# Fitting a two-helix minibinder to a DnaA-domain protein

How does a small binder cover a patch of aromatic and aliphatic side chains while also satisfying the charges and backbone groups around it? That was the problem posed by this site on a chromosomal replication initiator DnaA C-terminal domain-containing protein from Aquimarina. The structures and binding effects described here were all inferred by computation, and none was measured.

Target sequence: MEKIAGKEYSDLQQSIDKLIGKFGMQKAINIIRQLSGTIKVRKNKTQRLKLITVFVISEAFKIFEVEHKEVNGKITKEYKEARMASYHLINQYTRLSYNEIGKYFDQGKFGAYYHIKNCKEILSIPQFNKPFVGRYETLEENLIQFIAQIN

Starting binder sequence: NNDDGTGLTLGEQVNNTMSRPRKIAEDYLAETKRDFAEAVATGSPEEIAAALKDLKIAISLLRNVLEAIALIEARSAQ

Here is the predicted structure of the unmutated complex.
């Protein structure tokens, strides 16, 4: 147990002492905090955006009850709505570019633009499509809870 | 109305759409497993607790993705 603080801890202590010697105690503490916070914030931010995106898509496909099965040789309303809600929520909570979001759905930024625009239009007149708005709101509520968990 | 323009079937689109989220969740689980093992080996109790929290999130997220895939398959079979 006593040998856990071997050469590695001594090297670390010497490095900290060097910082203190160069900048003084308070500034050395601030430098260490800033480096730790900056590295942690950058890593957490990038990873958080990926986690949010994964959660939105998987949760949307559950809530909107997506199937593989086509109807009349066309994609289903459920898939279209899940995709549209996903585009909007991912953009809103991650600020990923339209092109980046579109890659998840095999679409370019033009497709992402149209789906986000359509989602906004539906949400602006919620009485026109109450079932979509209800599922969208459930999805958003679940997303907010997830974001709270990963913070 | 089909507005995707890809020419893919719905099944192909759904599978393609879920593949990247699945890979990201799997990669995150692998990363957090490595981080937890390192924290157990060399970390303080605080570092171990933080790594465990991240690992639990990774497990939960991958479970959510796999559950979504399973539900899609179940709905499509019936």
């Amino acid at each position: 147990m006593e040998k856990i603080a071997g050469k590695e801890y001594s090297d670390l202590q010497q490095s900290i002492d060097k910082l203190i010697g160069k900048f003084g105690m308070q500034k050395a503490i601030n430098i260490i905090r800033q480096l730790s916070g900056t590295i942690k914030v950058r890593k957490n931010k990038t990873q958080r955006l990926k986690l949010i995106t994964v959660f939105v898509i998987s949760e949307a496909f559950k809530i909107f009850e997506v199937e593989h099965k086509e109807v009349n040789g066309k994609i289903t309303k459920e898939y279209k709505e899940a995709r549209m809600a996903s585009y909007h929520l991912i953009n809103q909570y991650t600020r990923l570019s339209y092109n980046e979001i579109g890659k998840y759905f095999d679409q370019g930024k033009f497709g992402a633009y149209y789906h986000i625009k359509n989602c906004k239009e539906i949400l602006s007149i919620p009485q026109f499509n109450k079932p979509f708005v209800g599922r969208y709101e459930t999805l958003e509520e679940n997303l907010i809870q997830f974001i709270a968990q990963i913070n | 109305n089909n507005d995707d323009g890809t020419g893919l079937t719905l099944g192909e689109q759904v599978n393609n759409t879920m593949s990247r989220p699945r890979k990201i969740a799997e990669d995150y689980l692998a990363e957090t497993k490595r981080d937890f093992a390192e924290a157990v080996a060399t970390g303080s109790p605080e570092e171990i607790a933080a790594a465990l929290k991240d690992l639990k999130i990774a497990i939960s997220l991958l479970r959510n993705v796999l559950e979504a895939i399973a539900l899609i398959e179940a709905r499509s079979a019936q």

The 78-residue binder laid both of its helices against the target. Each design added one mutation to the parent, meaning the best design up to that point.

## T17R

With T17R, computed binding went down sharply. The binder's T17, on the first helix, had rested against target F61 and F105, whereas the arginine design could not be placed with confidence. A long, charged side chain was probably a poor match for that aromatic surface.

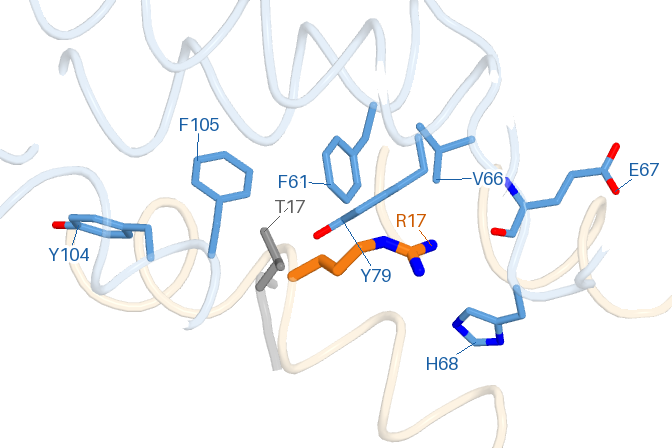
T17R overlaid on the parent's pose near target F61, Y79 and F105, with the old side chain gray, the new one orange and target residues blue. In every panel, a dashed line is a polar contact in that particular model; the text goes by what most predictions agree on, which may be fewer bonds.

## L71Y

L71Y scored far below the parent. On the binder's second helix, L71 had leaned on target K62, whose hydrocarbon stem can make a good partner for leucine. The tyrosine design gave no reliable pose, so crowding by the larger ring is only a guess.

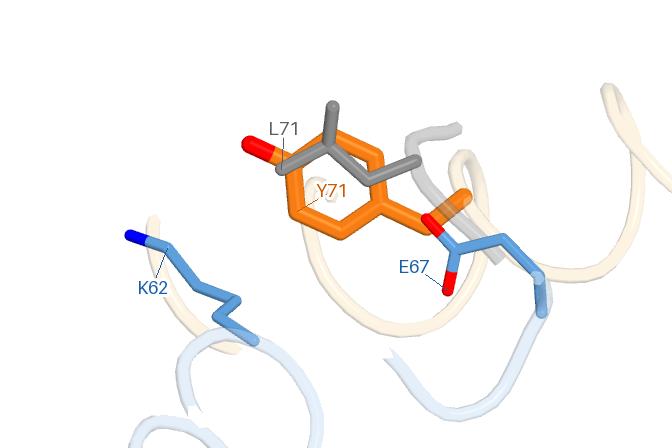
L71Y beside target K62 and E67.

## V14K

The modelled interaction got much weaker with V14K. This first-helix valine had nestled among target F61, V66, H68 and Y79, and with lysine the binder's placement became uncertain. Burying a charge among those side chains would likely cost more than any new contact could repay.

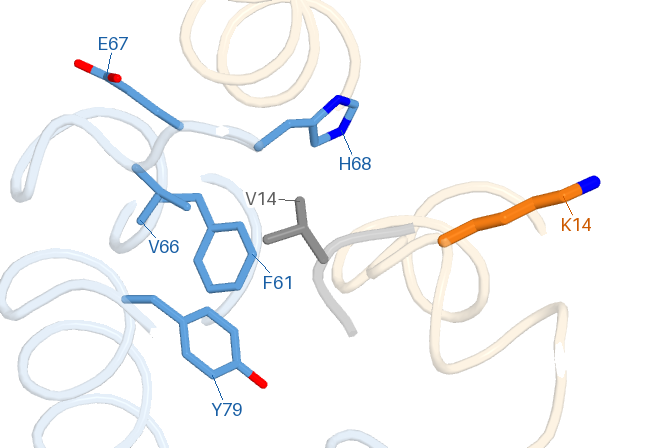
V14K overlaid on the parent's pose among target F61, V66, H68 and Y79.

## I72Y

I72Y ranked lower than the parent. From the second helix, isoleucine had touched target F61, E67 and H68. Tyrosine kept the latter two and hydrogen-bonded to H68, but gave up F61.

The first helix also lost its backbone hydrogen bonds from L10 to target E70 and from G11 to target H68, along with V14's contact with target V66. The ring may have gained its bond by disturbing the fit nearby.

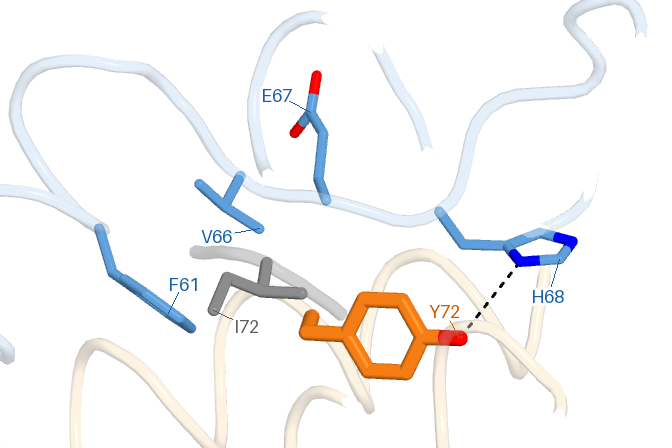
I72Y with target F61, V66, E67 and H68.

## T17I

T17I sent computed binding steeply down, and no trustworthy pose emerged. Isoleucine might seem a natural partner for target F61 and F105, but it is larger than threonine and lacks the hydroxyl. Together with the arginine result, this suggested limited room or a need for a small polar group.

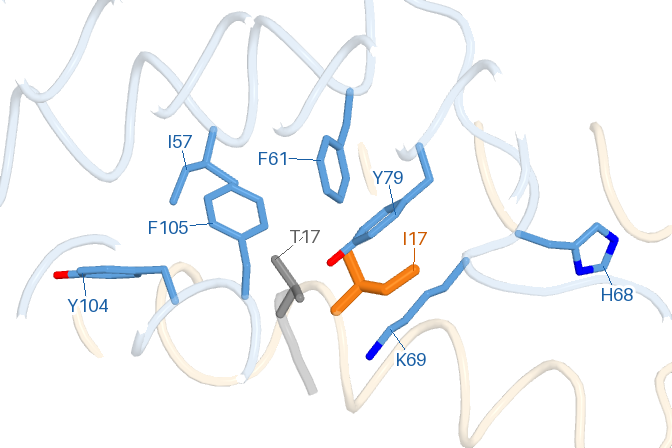
T17I near target F61, Y79, Y104 and F105.

## E73Q

E73Q scored below the parent. The second-helix glutamate had only grazed target H68, and the neutral glutamine made no lasting contact. Binder V14 also slipped off target V66, and binder P21 off target Y104. The negative charge may have helped near the histidine, though so faint a contact explains little.

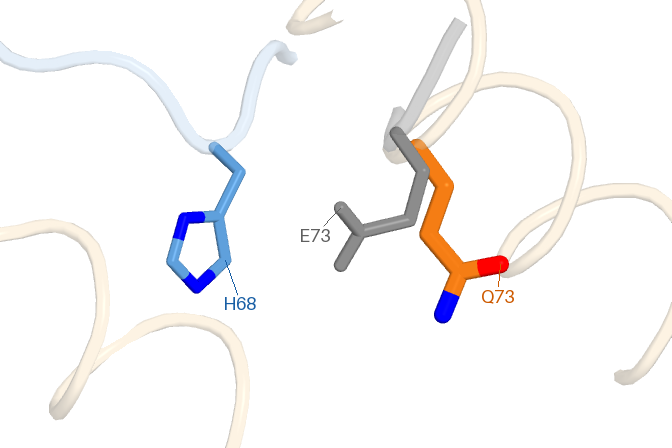
E73Q beside target H68.

## N64Q

N64Q left computed binding about level, and the asparagine stayed. From the second helix, it had hydrogen-bonded to target S58 and K62. The longer glutamine kept S58 and reached target F55, touching it and bonding to its backbone. However, the K62 bond disappeared, as did binder A68's contact with that lysine, so gains and losses apparently cancelled.

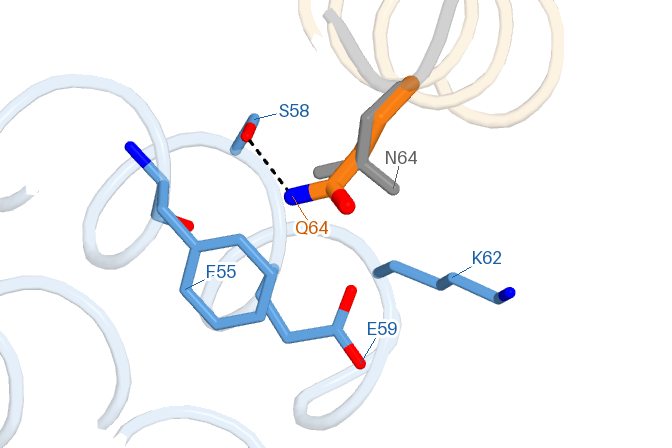
N64Q among target F55, S58, E59 and K62.

## D4P

The modelled interaction weakened with D4P. In the binder's N-terminal loop, D4 had held no persistent contact, and the proline design had no dependable pose. Proline removes a charge and restricts the backbone, but the contacts could not show whether either mattered.

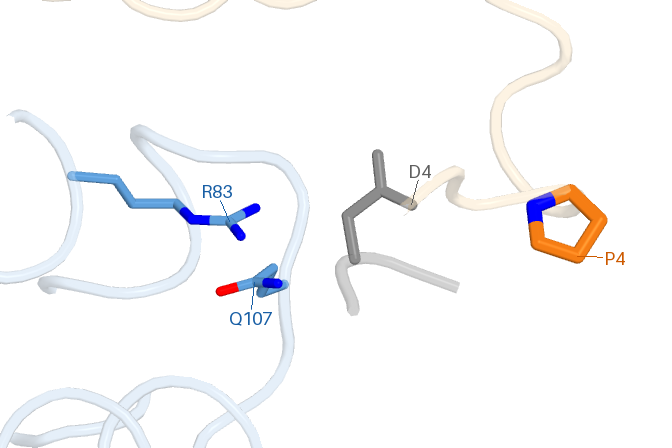
D4P overlaid on the parent's pose near target R83 and Q107.

## R75Y

R75Y ranked far lower than the parent. Near the end of the binder's second helix, R75 had hydrogen-bonded to the backbone of target F61, K62 and V66 while lying against E65 and E67. Arginine can donate to several carbonyls at once, which tyrosine cannot. That loss may be why the new design found no convincing placement.

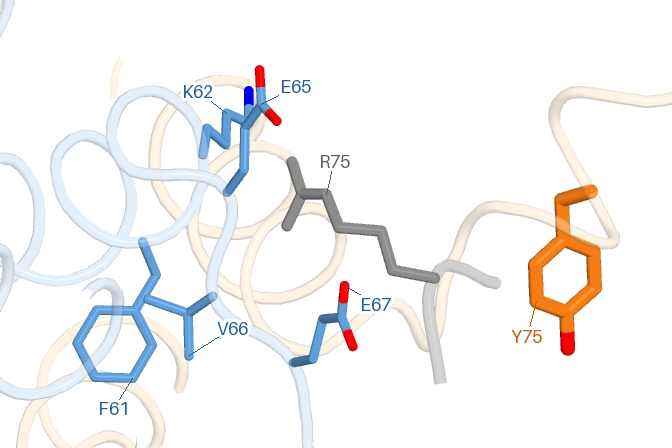
R75Y overlaid on the parent's pose beside target F61, K62, E65, V66 and E67.

## D3Q

Computed binding went down with D3Q. This aspartate in the binder's N-terminal loop had just brushed target I75. Glutamine held no stable contact, and binder V14 lost touch with target V66. Removing a negative charge may have mattered, but the contacts offered no clear cause.

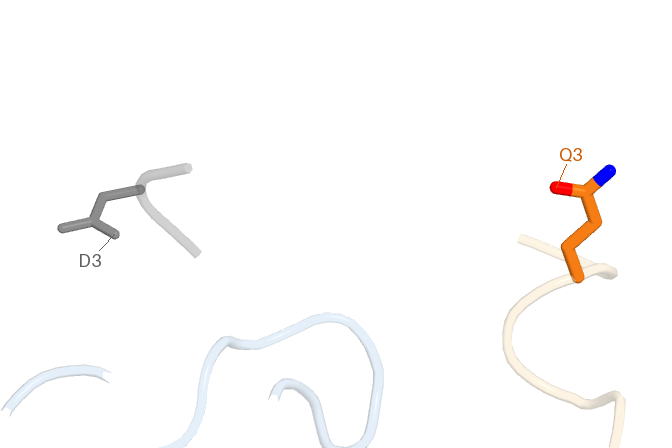
D3Q with the parent overlaid on the new pose and no target residue close enough to draw.

## R75I

R75I scored well below the parent, by a large margin, and its pose was unresolved. Isoleucine's side chain can neither hydrogen-bond to the target backbone nor complement the charge of target E65 and E67. With both an aromatic and an aliphatic replacement faring poorly, arginine's reach and polar tip looked important here.

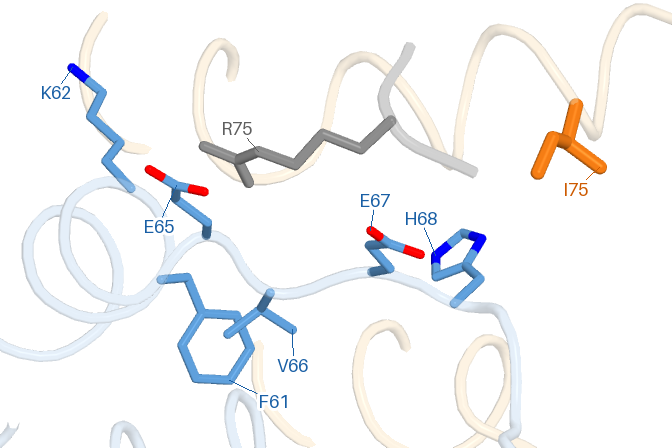
R75I overlaid on the parent's pose near target F61, K62, E65, V66 and E67.

## G11K

G11K made the modelled interaction much stronger, and this design became the parent. Glycine, early in the first helix, had shared a backbone-to-backbone hydrogen bond with target H68. Lysine instead laid its side chain against that histidine.

Elsewhere, binder D4 gained a salt bridge to target R83, binder L8 met target D106, and binder Q13 hydrogen-bonded to target Y79, while V14 left target F61. Lysine provides contact surface and favors a helix more than glycine does, so it may have helped this whole end of the binder settle differently.

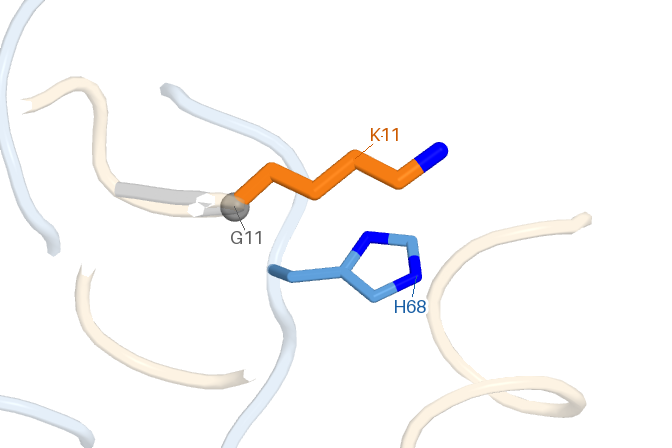
G11K beside target H68, with the previous binder overlaid on the new pose.

## I72V

I72V ranked below the new parent. The smaller valine still touched target F61, E67 and H68, and added V66. On the first helix, T17 took over from Q13 in hydrogen-bonding to target Y79, but lost its own bond to the target Y104 backbone. Since tyrosine had also scored lower here, isoleucine's size and shape may best support the neighboring helix.

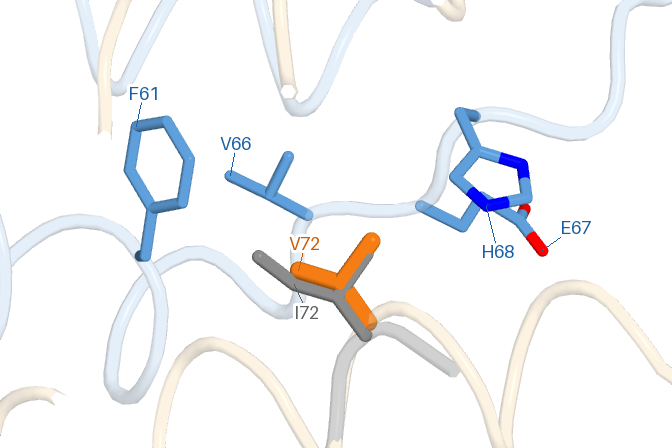
I72V with target F61, V66, E67 and H68.

## K11R

K11R scored about the same as the parent, so lysine was retained. Arginine preserved the packing against target H68 and added a hydrogen bond to it, with no clear predicted benefit. What the two residues share, a long, positively charged, helix-friendly side chain, probably mattered more than the exact tip.

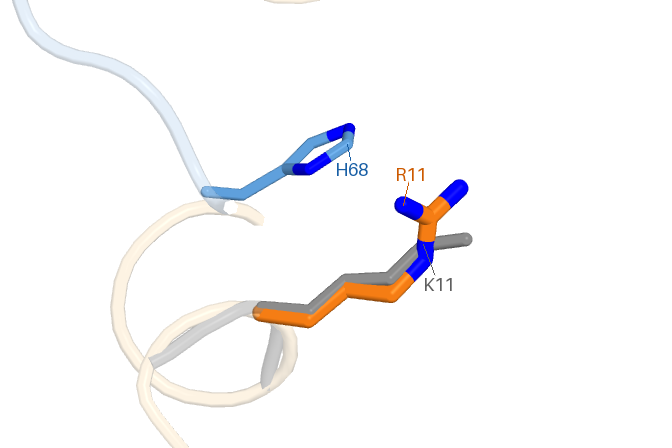
K11R beside target H68.

## D54I

With D54I, computed binding fell. Neither side chain at this second-helix position made sustained contact with the target. Next door, binder K53 lost its hydrogen bond to the target N151 backbone, although binder V14 regained target F61. The effect was probably indirect, perhaps a small shift of the helix.

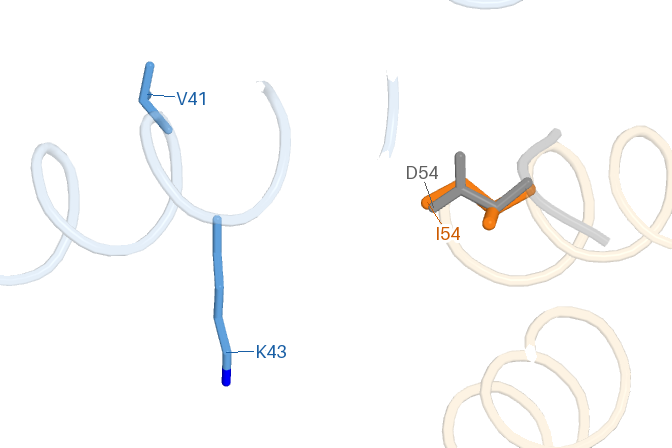
D54I near target V41 and K43.

## F36Y

F36Y ranked far higher than the parent and was carried forward. Neither phenylalanine nor tyrosine at this first-helix position consistently touched the target, so the contacts did not explain the gain. The added hydroxyl might have influenced how the binder's own helices sat together.

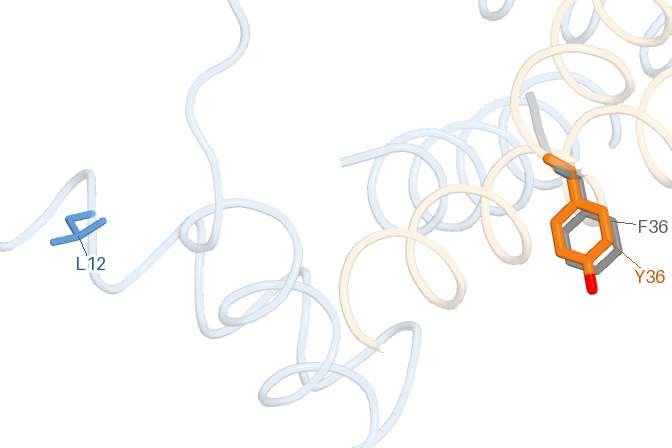
F36Y with target L12.

## What this target wants from a binder

The best design overall was G11K+F36Y, which scored far above the start and had a confidently predicted interface.

Final binder sequence: NNDDGTGLTLKEQVNNTMSRPRKIAEDYLAETKRDYAEAVATGSPEEIAAALKDLKIAISLLRNVLEAIALIEARSAQ

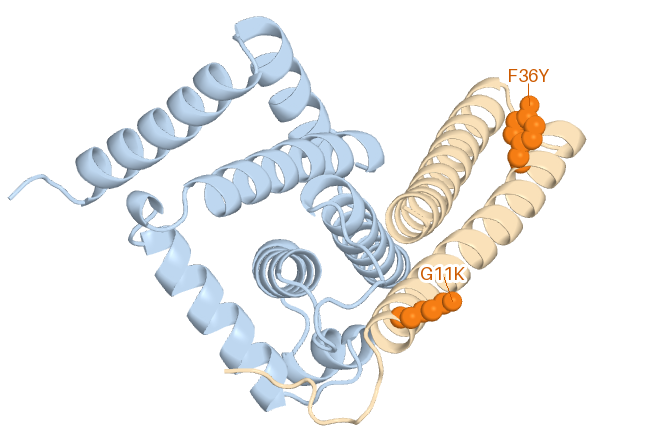
The final complex, with the target pale blue, the binder pale orange and the G11K and F36Y side chains as orange spheres.

The predictions favored a largely nonpolar contact face. Binder L10, V14, M18 and P21 covered a stretch including target Y79, H68, F61 and Y104, while binder L61 sat against target L51, V54, F55 and F146. Of these binder residues, only V14 was varied. Small threonine was preferred at binder position 17, leucine at 71 and isoleucine at 72.

Around that face, the models favored arginine at binder position 75 to engage the target backbone, lysine or arginine at 11 against target H68, and either amide at 64 near target S58. Acidic residues were worth keeping at binder positions 3, 4, 54 and 73. In the final model, D3 formed a salt bridge with target R83, and E73 hydrogen-bonded to target H68. Tyrosine was favored at binder position 36 for reasons that remained unclear.

The predictions argued against lysine at binder position 14, larger side chains at 17, and tyrosine at 71, 72 or 75. A new hydrogen bond alone was a poor guide to computed binding, so each mutation is best judged by what happens across the whole interface.